Target, a DUF2383 domain-containing protein from Acetobacteraceae (possibly one domain of it): MRRSVTNSENDAYEKMVAGLRHAEEAAEELAMHRSDPMFMQIATNVGQMRERIIRVGHMAAVKRVGMG

Starting design, a 94-residue minibinder: MERVREFLREYLSEEELEEFERNPSRKSYLRAVLLALRRAIRIAIVNAEQYIELLKEDFDEDDPENRRILRELEEMVEGMDFTEFFEEVLRRLR

This is the structural model for those sequences.
Amino acid sequence: MRRSVTNSENDAYEKMVAGLRHAEEAAEELAMHRSDPMFMQIATNVGQMRERIIRVGHMAAVKRVGMG
Amino acid sequence: MERVREFLREYLSEEELEEFERNPSRKSYLRAVLLALRRAIRIAIVNAEQYIELLKEDFDEDDPENRRILRELEEMVEGMDFTEFFEEVLRRLR
């Protein structure tokens, strides 16, 4: 039971990170094809969110497993 | 290019992909990428919300660091609302 909940957390974390990476890559591609600053703004914002999520999510995952 | 085509296949609906393939152009390509990006962001938000809910079930709420982690994640998800931007840019690509 507790192991099932922990596996679900890891799965959700990994899906969250992968989805943000895909979105960042797509936004960067759009920014390369158009000079509208809105595309670069999206890429920057998504990239910053991805970096923060990875850091915070990793800390949360380690803490949840009882290591910290 | 090949990476973007994989992205389109992963995130476009069958109808959107068929529409793009039926009438490919630079404008149609940019529109297709925008639609796929919108869906990718929506999926990322759903996954983040699920992760946050799972953490809430297991975090000790008296731990101030746990509360900070949850607040940062929730604020981040709130900052990912690009609905008005997508509506404006998609309108301009018509």
């Amino acid at each position: 039971m507790r192991r099932s909940v922990t596996n679900s957390e890891n799965d959700a974390y990994e899906k969250m990170v992968a989805g943000l990476r895909h979105a960042e890559e797509a936004a960067e591609e759009l920014a390369m094809h158009r000079s509208d600053p809105m595309f670069m703004q999206i890429a920057t914002n998504v990239g910053q969110m991805r970096e923060r999520i990875i850091r915070v999510g990793h800390m949360a995952a380690v803490k949840r497993v009882g290591m910290g | 290019m090949e990476r973007v085509r994989e992205f389109l296949r992963e995130y476009l609906s069958e109808e959107e992909l068929e529409e793009f393939e039926r009438n490919p152009s630079r404008k149609s390509y940019l529109r297709a990428v925008l639609l796929a990006l919108r869906r990718a962001i929506r999926i990322a938000i759903v996954n983040a919300e699920q992760y946050i809910e799972l953490l809430k079930e297991d975090f000790d709420e008296d731990d101030p660091e746990n509360r900070r982690i949850l607040r940062e994640l929730e604020e981040m998800v709130e900052g990912m609302d690009f609905t008005e931007f997508f509506e404006e840019v998609l309108r301009r690509l018509r």

The site is largely helical. It includes a nonpolar stretch from target Met16 to Leu30, rich in alanine, and a second surface bearing target Met38, Phe39, Ile42, Met49, Ile53 and Val56, with charged residues around the edges. Binder helix 3 runs along the first stretch, flanked by helix 1, while helices 4 and 5 cover the second. All structures are modelled, and effects on binding are predicted from those models rather than measured. Each round alters the best design so far, called the reference. Residues belong to the binder unless marked as the target's.

Round 1 combines E10I, Y29F, L34I and F82L, and ranks level with the starting design, which remains the reference. Without its hydroxyl, Phe29 gives up the hydrogen bond to target Glu29 and rests on target Leu30. Ile34 keeps target Phe39 but leaves target Leu30, Leu82 shifts from target Asn45 to Met49, and Ile10 has no lasting contact. New nonpolar contacts may offset those lost.

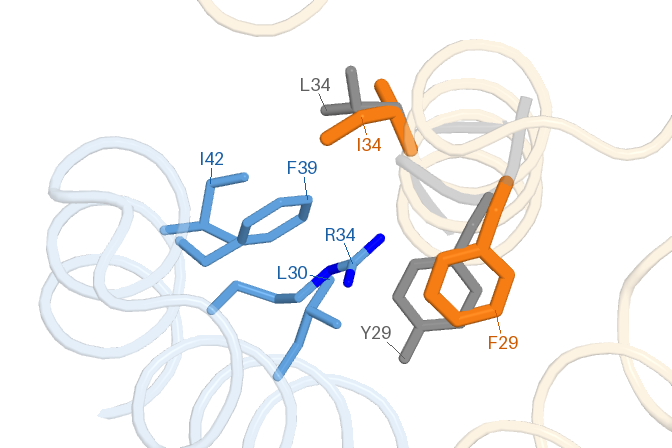
L34I and Y29F near target Leu30, Arg34, Phe39 and Ile42, with old side chains in gray, new ones in orange and target residues in blue. Dashes in these pictures mark polar contacts in a single prediction; the text follows the consensus of the predictions, so the two can differ.

In round 2, A40V and I41V give a predicted loss. Ala40 sits against target Ala23, which Ile41 grazes, and the variant cannot be placed reliably on the target. A branched valine may be too bulky where the helices approach so closely, although the shortening of residue 41 could also contribute.

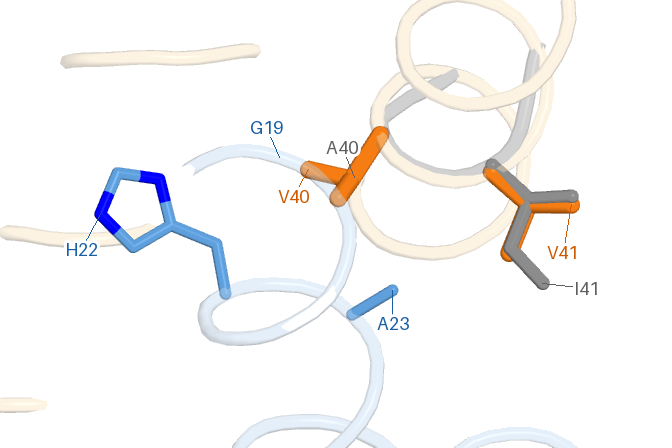
A40V and I41V overlaid on the reference pose, near target Gly19, His22 and Ala23.

Round 3 introduces A48W and F82V, and the variant is less likely to bind, by the model. In the reference, Ala48 meets target Met16 and Phe82 meets target Asn45. The variant's pose is uncertain, but crowding by a large indole in an alanine's space is a plausible cause. Valine may also reach too little of the target from position 82.

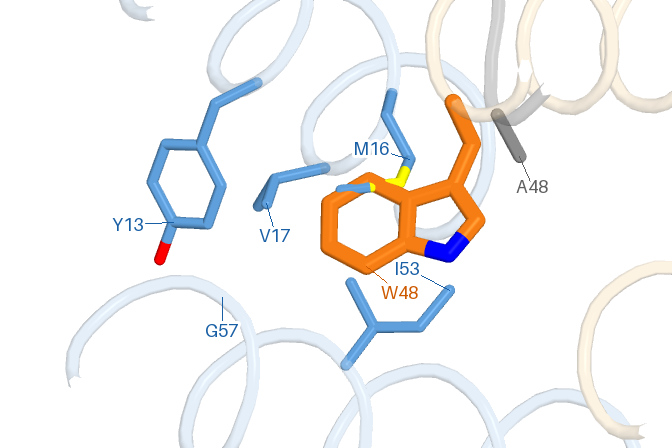
A48W overlaid on the reference pose, among target Tyr13, Met16, Val17, Ile53 and Gly57.

The substitutions of round 4, Y51H and M80Q, are expected to hurt. Tyr51 lies across target Ala12, Tyr13 and Met16, and Met80 reaches target Leu20 and Met49. Both replacements bring more polar groups to mostly nonpolar surroundings, which may be why no dependable pose emerges.

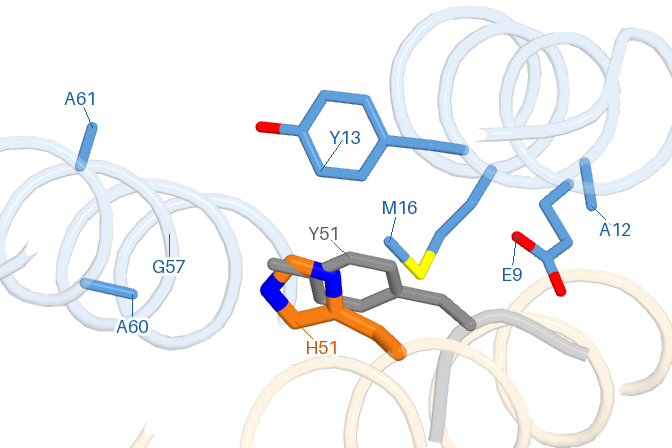
Y51H near target Glu9, Ala12, Tyr13 and Met16.

Round 5, with I41A, N47Y, A48M and Y51F, ranks lower. Again the binder's placement is unresolved. Asn47 and Ala48, both beside target Met16, grow larger, while residue 41 shrinks and residue 51 loses its hydroxyl. Overfilling around that methionine would agree with round 3, but no single substitution can be blamed.

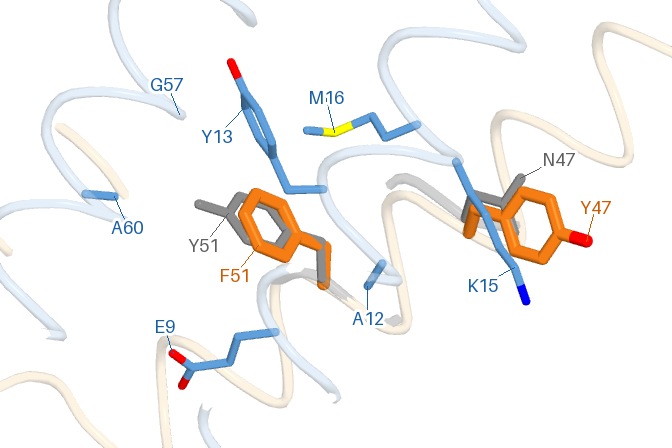
Y51F and N47Y overlaid on the reference pose, near target Ala12, Tyr13, Lys15 and Met16.

Round 6 pairs V33I with E65Y and leaves predicted binding essentially unchanged. Ile33 meets target Leu30 as valine does. Tyr65 extends along target Met59 and Lys63 and hydrogen-bonds to the backbone of that methionine, which Glu65 only brushes. Elsewhere, Tyr51 leaves target Ala12 and Phe59 leaves target Ala60, perhaps cancelling any benefit. Neither substitution is kept.

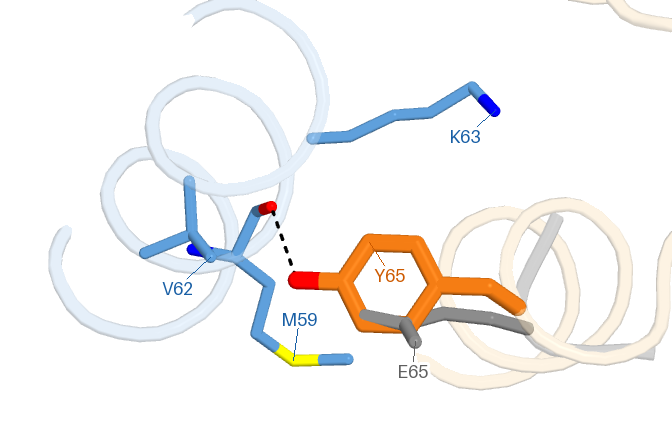
E65Y near target Met59, Val62 and Lys63, with the old binder overlaid on the new pose.

In round 7, Q50R, D58N, F59L and L70I bring a predicted gain and are carried into a new reference. Arg50 reaches target Ala12, where glutamine has no stable contact. Asp58 forms a salt bridge with target Arg64 but lies near the like-charged target Glu9; neutral Asn58 trades the bridge for a hydrogen bond to that glutamate. Relief of repulsion may therefore contribute. Leu59 leaves target Ala60 and only skims target Lys63, and residue 70 stays out of contact.

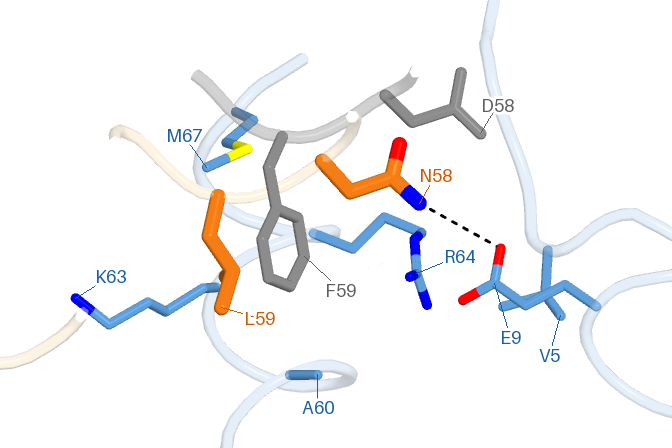
D58N and F59L near target Glu9, Ala60, Lys63 and Arg64.

Round 8 adds T83Y and L90Y, which are predicted to stabilize the complex greatly, and the variant becomes the reference. Neither helix 5 position holds a contact with the target before or after, so direct interactions do not explain the result. An effect on the binder's own packing is possible. At a distance, the Met1 backbone gains a hydrogen bond to target Glu29, Val4 meets target Glu25 and Val33 meets target Glu29, while the Asn58 hydrogen bond disappears.

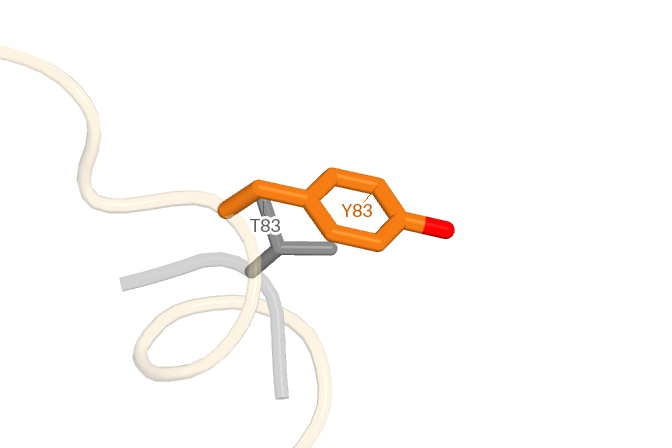
T83Y, with no target residue close enough to be drawn.

Round 9 tests L30Y and F85W, for a large predicted loss. Tyr30 keeps target Leu30 but exchanges target His33 for Arg34. Trp85 retains target Met38 and Ile42 and adds Gln41. Meanwhile Tyr29 loses both its packing and its hydrogen bond with target Glu29, suggesting that one or both larger rings displace this end of the binder.

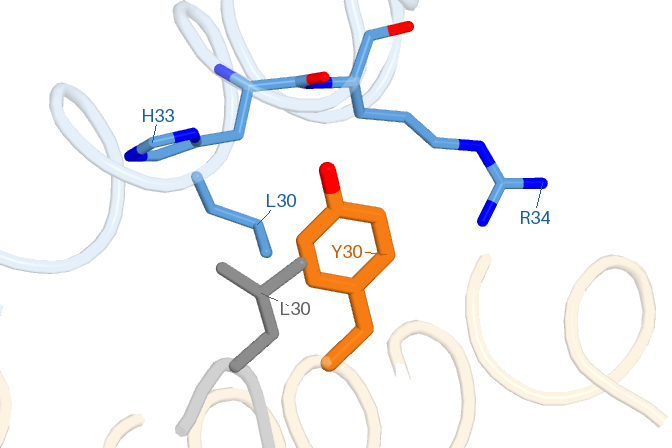
L30Y beside target Leu30, His33 and Arg34.

With L34F, E65Q, E72G and R92W, the round 10 variant ranks below the reference. The salt bridges from Glu65 to target Lys63, Glu72 to target Arg52 and Arg92 to target Asp36 are all removed. Gly72 also gives up target Val56, Trp92 moves against target Arg34, and residue 34 remains marginal. Lost charge pairing is a reasonable explanation, although round 6 tolerates a neutral residue at position 65.

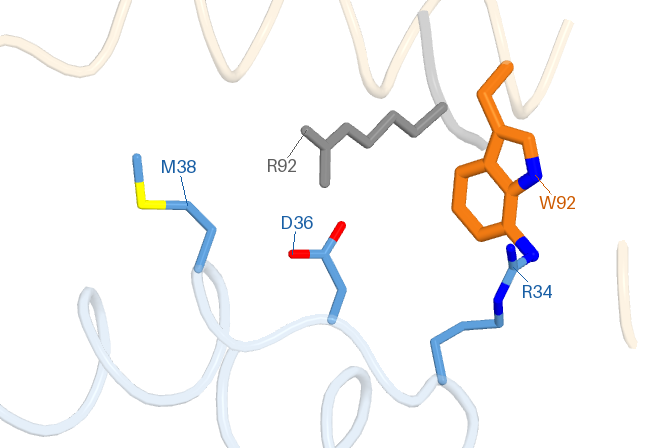
R92W near target Arg34, Asp36 and Met38.

Round 11 makes L37V and I43L, and the design is far less likely to bind, by the model. Leu37 spans target Ala23, Ala26 and Ala27, whereas the shorter valine reaches only target Ala23. Residue 43 merely loses a faint contact with target Lys15. The hydrogen bonds from Met1 and Tyr29 to target Glu29 also go. The alanine patch probably needs leucine's reach to fill it.

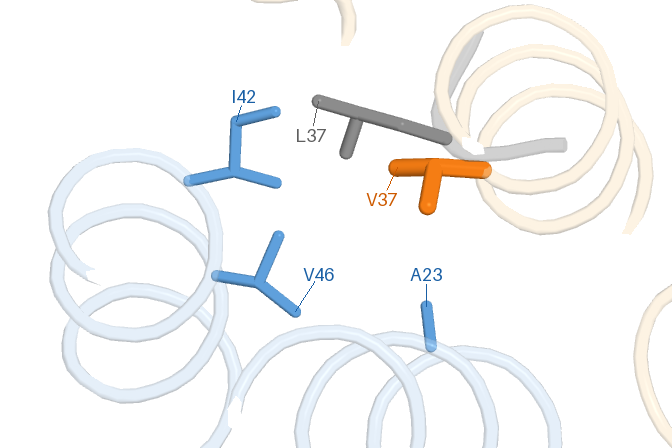
L37V near target Ala23, Ile42 and Val46, with the old binder overlaid on the new pose.

Round 12 restores starting residues through R50Q, N58D, L59F and Y90L, and is predicted to destabilize the complex. Gln50 lacks the salt bridge that Arg50 makes with target Asp11 in this reference, and Asp58 again puts negative charge near target Glu9. Phe59 returns to target Ala60 from target Lys63 and Arg64, while residue 90 stays off the interface. The result supports the earlier changes as a group, without separating them.

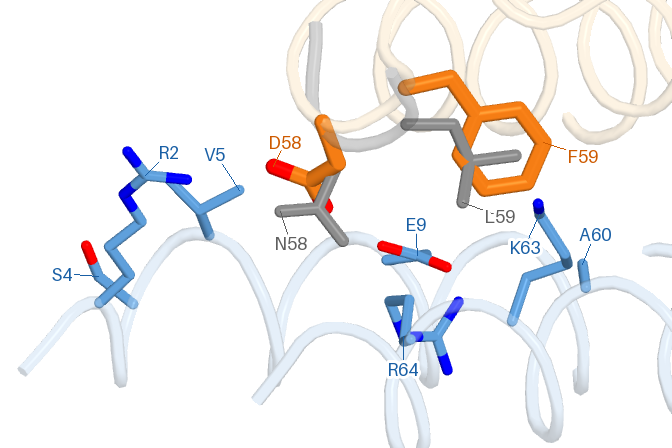
N58D and L59F near target Glu9, Ala60, Lys63 and Arg64.

In round 13, M1S and M76L are expected to help, and both enter the reference. Ser1 keeps the hydrogen bond to target Glu29, which uses the backbone and so needs no particular side chain. Leu76 retains target Arg52 and Ile53 and adds Met49, while Met80 gains target Ile53. A less flexible, branched side chain may fit this nonpolar patch better, even though Glu72 loses its salt bridge. The effect of Ser1 cannot be separated from it.

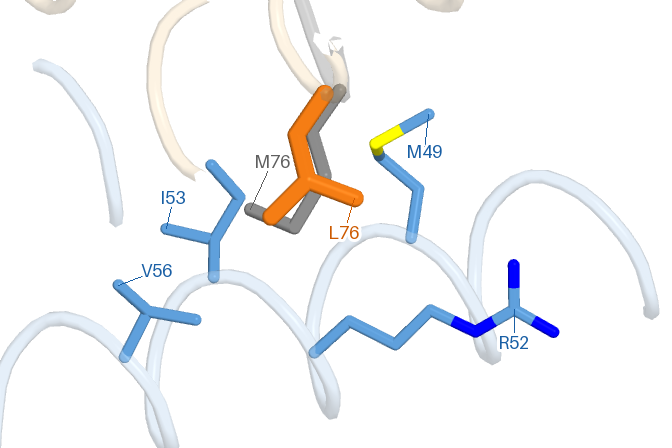
M76L among target Met49, Arg52, Ile53 and Val56.

Round 14 truncates side chains with L30A and L54A, and ranks far lower. Ala30 keeps target Arg34 but loses target Leu30 and His33, and Ala54 keeps target Glu9 but loses Ser8. Helix 1 also sheds contacts with target His22 and Glu25. Removing bulk near both ends of helix 3 may loosen the binder's seating.

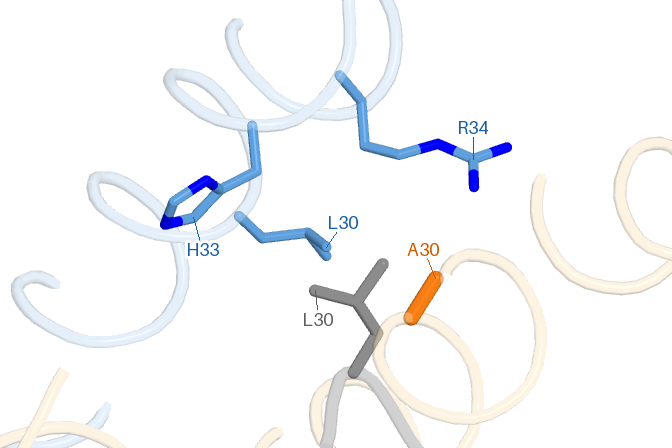
L30A near target Leu30, His33 and Arg34.

Round 15 combines F7I with L30A, with no appreciable predicted change, and the reference is retained. Ile7 holds target His22 and Glu25 but not Ala26. Ala30 makes only faint contacts, while Leu34 comes against target Leu30 and Asn58 hydrogen-bonds to target Arg3. Since L30A is tolerated here, the loss in round 14 more likely reflects L54A or the combined truncations.

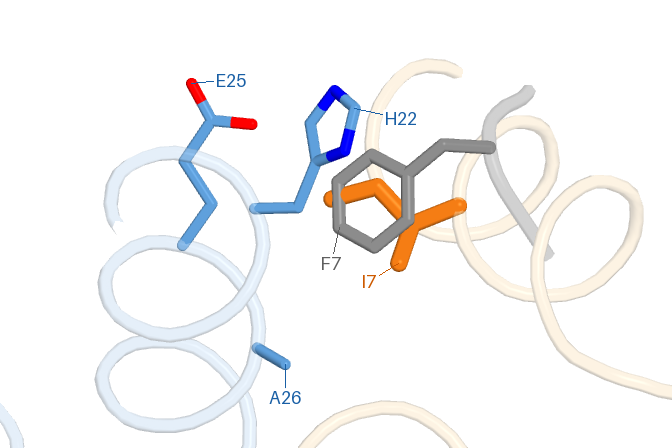
F7I near target His22, Glu25 and Ala26.

The round 16 set, R3N, Y51D, L54F and E88A, is expected to hurt severely. No trustworthy pose is obtained. In the reference, Arg3 pairs with target Glu25, Glu88 leans on target Met38, and Tyr51 and Leu54 both adjoin target Glu9. Asp51 would remove a broad aromatic surface and put a carboxylate near that glutamate, making it a likely contributor, though the other substitutions may add to the loss.

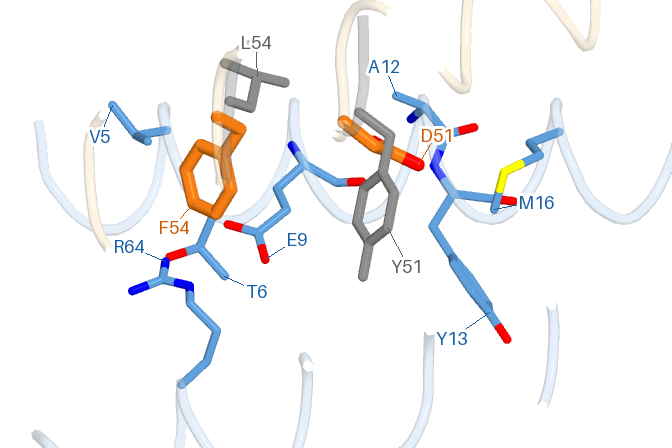
Y51D and L54F overlaid on the reference pose, near target Glu9, Ala12, Tyr13 and Met16.

For R26S and L37A, in round 17, the prediction is a loss. Ser26 lacks the hydrogen bond from Arg26 to the backbone of target His33, and removing the positive charge near target Arg34 evidently does not make up for the losses. Ala37 only grazes target Ala23 and Ala26, consistent with the underfilling inferred for valine.

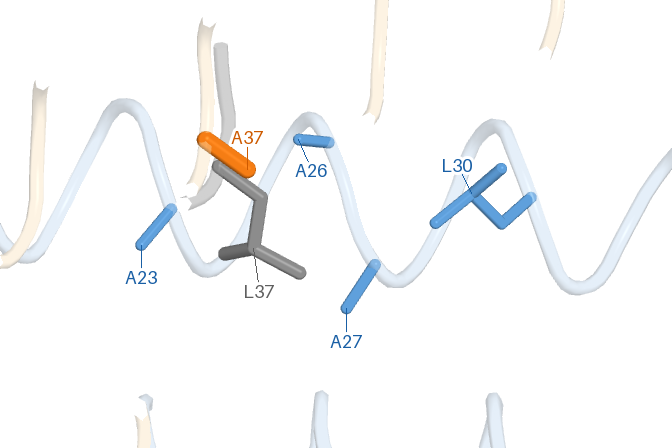
L37A near target Ala23, Ala26, Ala27 and Leu30.

Round 18 joins R26S with E87F and ranks lower. Ser26 now hydrogen-bonds to target Arg34, and Phe87 meets target Ile42, which glutamate does not reach. However, the bond to the target His33 backbone is absent, Ser1 releases target Glu29, and Leu37 leaves target Ala27. The losses in both R26S variants suggest a role for arginine, although it is never replaced alone.

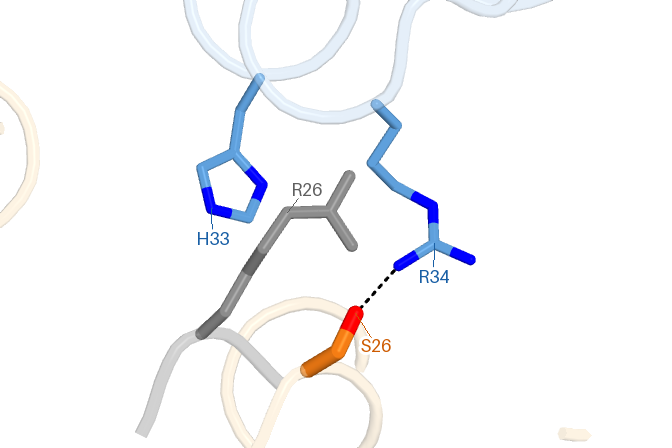
R26S beside target His33 and Arg34.

The best design is that of round 13, which ranks far above the start and has a confidently modelled interface. It carries M1S, Q50R, D58N, F59L, L70I, M76L, T83Y and L90Y.

Final design: SERVREFLREYLSEEELEEFERNPSRKSYLRAVLLALRRAIRIAIVNAERYIELLKENLDEDDPENRRIIRELEELVEGMDFYEFFEEVYRRLR

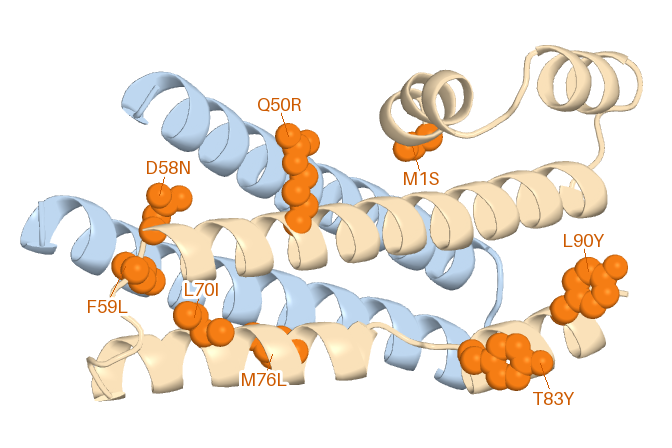
The final complex, with the target in pale blue, the binder in pale orange and side chains that differ from the start as orange spheres.

With the caution that every round changes several residues, the predictions favor a closely fitted helix 3. It needs Leu37 over target Ala23, Ala26 and Ala27, small alanines at positions 40 and 48 opposite target Ala23 and Met16, Tyr51 across target Ala12, Tyr13 and Met16, and probably Leu54 beside target Ser8 and Glu9. On the second surface, they favor Leu76 and Met80 against target Met49 and Ile53, with Phe85 at target Met38 and Ile42. At the rim, the preferred designs have Arg26 near the target His33 backbone, Arg50 near target Asp11 and Ala12, a neutral residue 58 near target Glu9, and Arg92 paired with target Asp36. The tyrosines at positions 83 and 90 are favored as a pair despite lying off the interface. The predictions argue against enlarging the close-set alanines, shortening Leu37, replacing Tyr51, introducing larger rings at positions 30 and 85 together, and placing acidic side chains near target Glu9.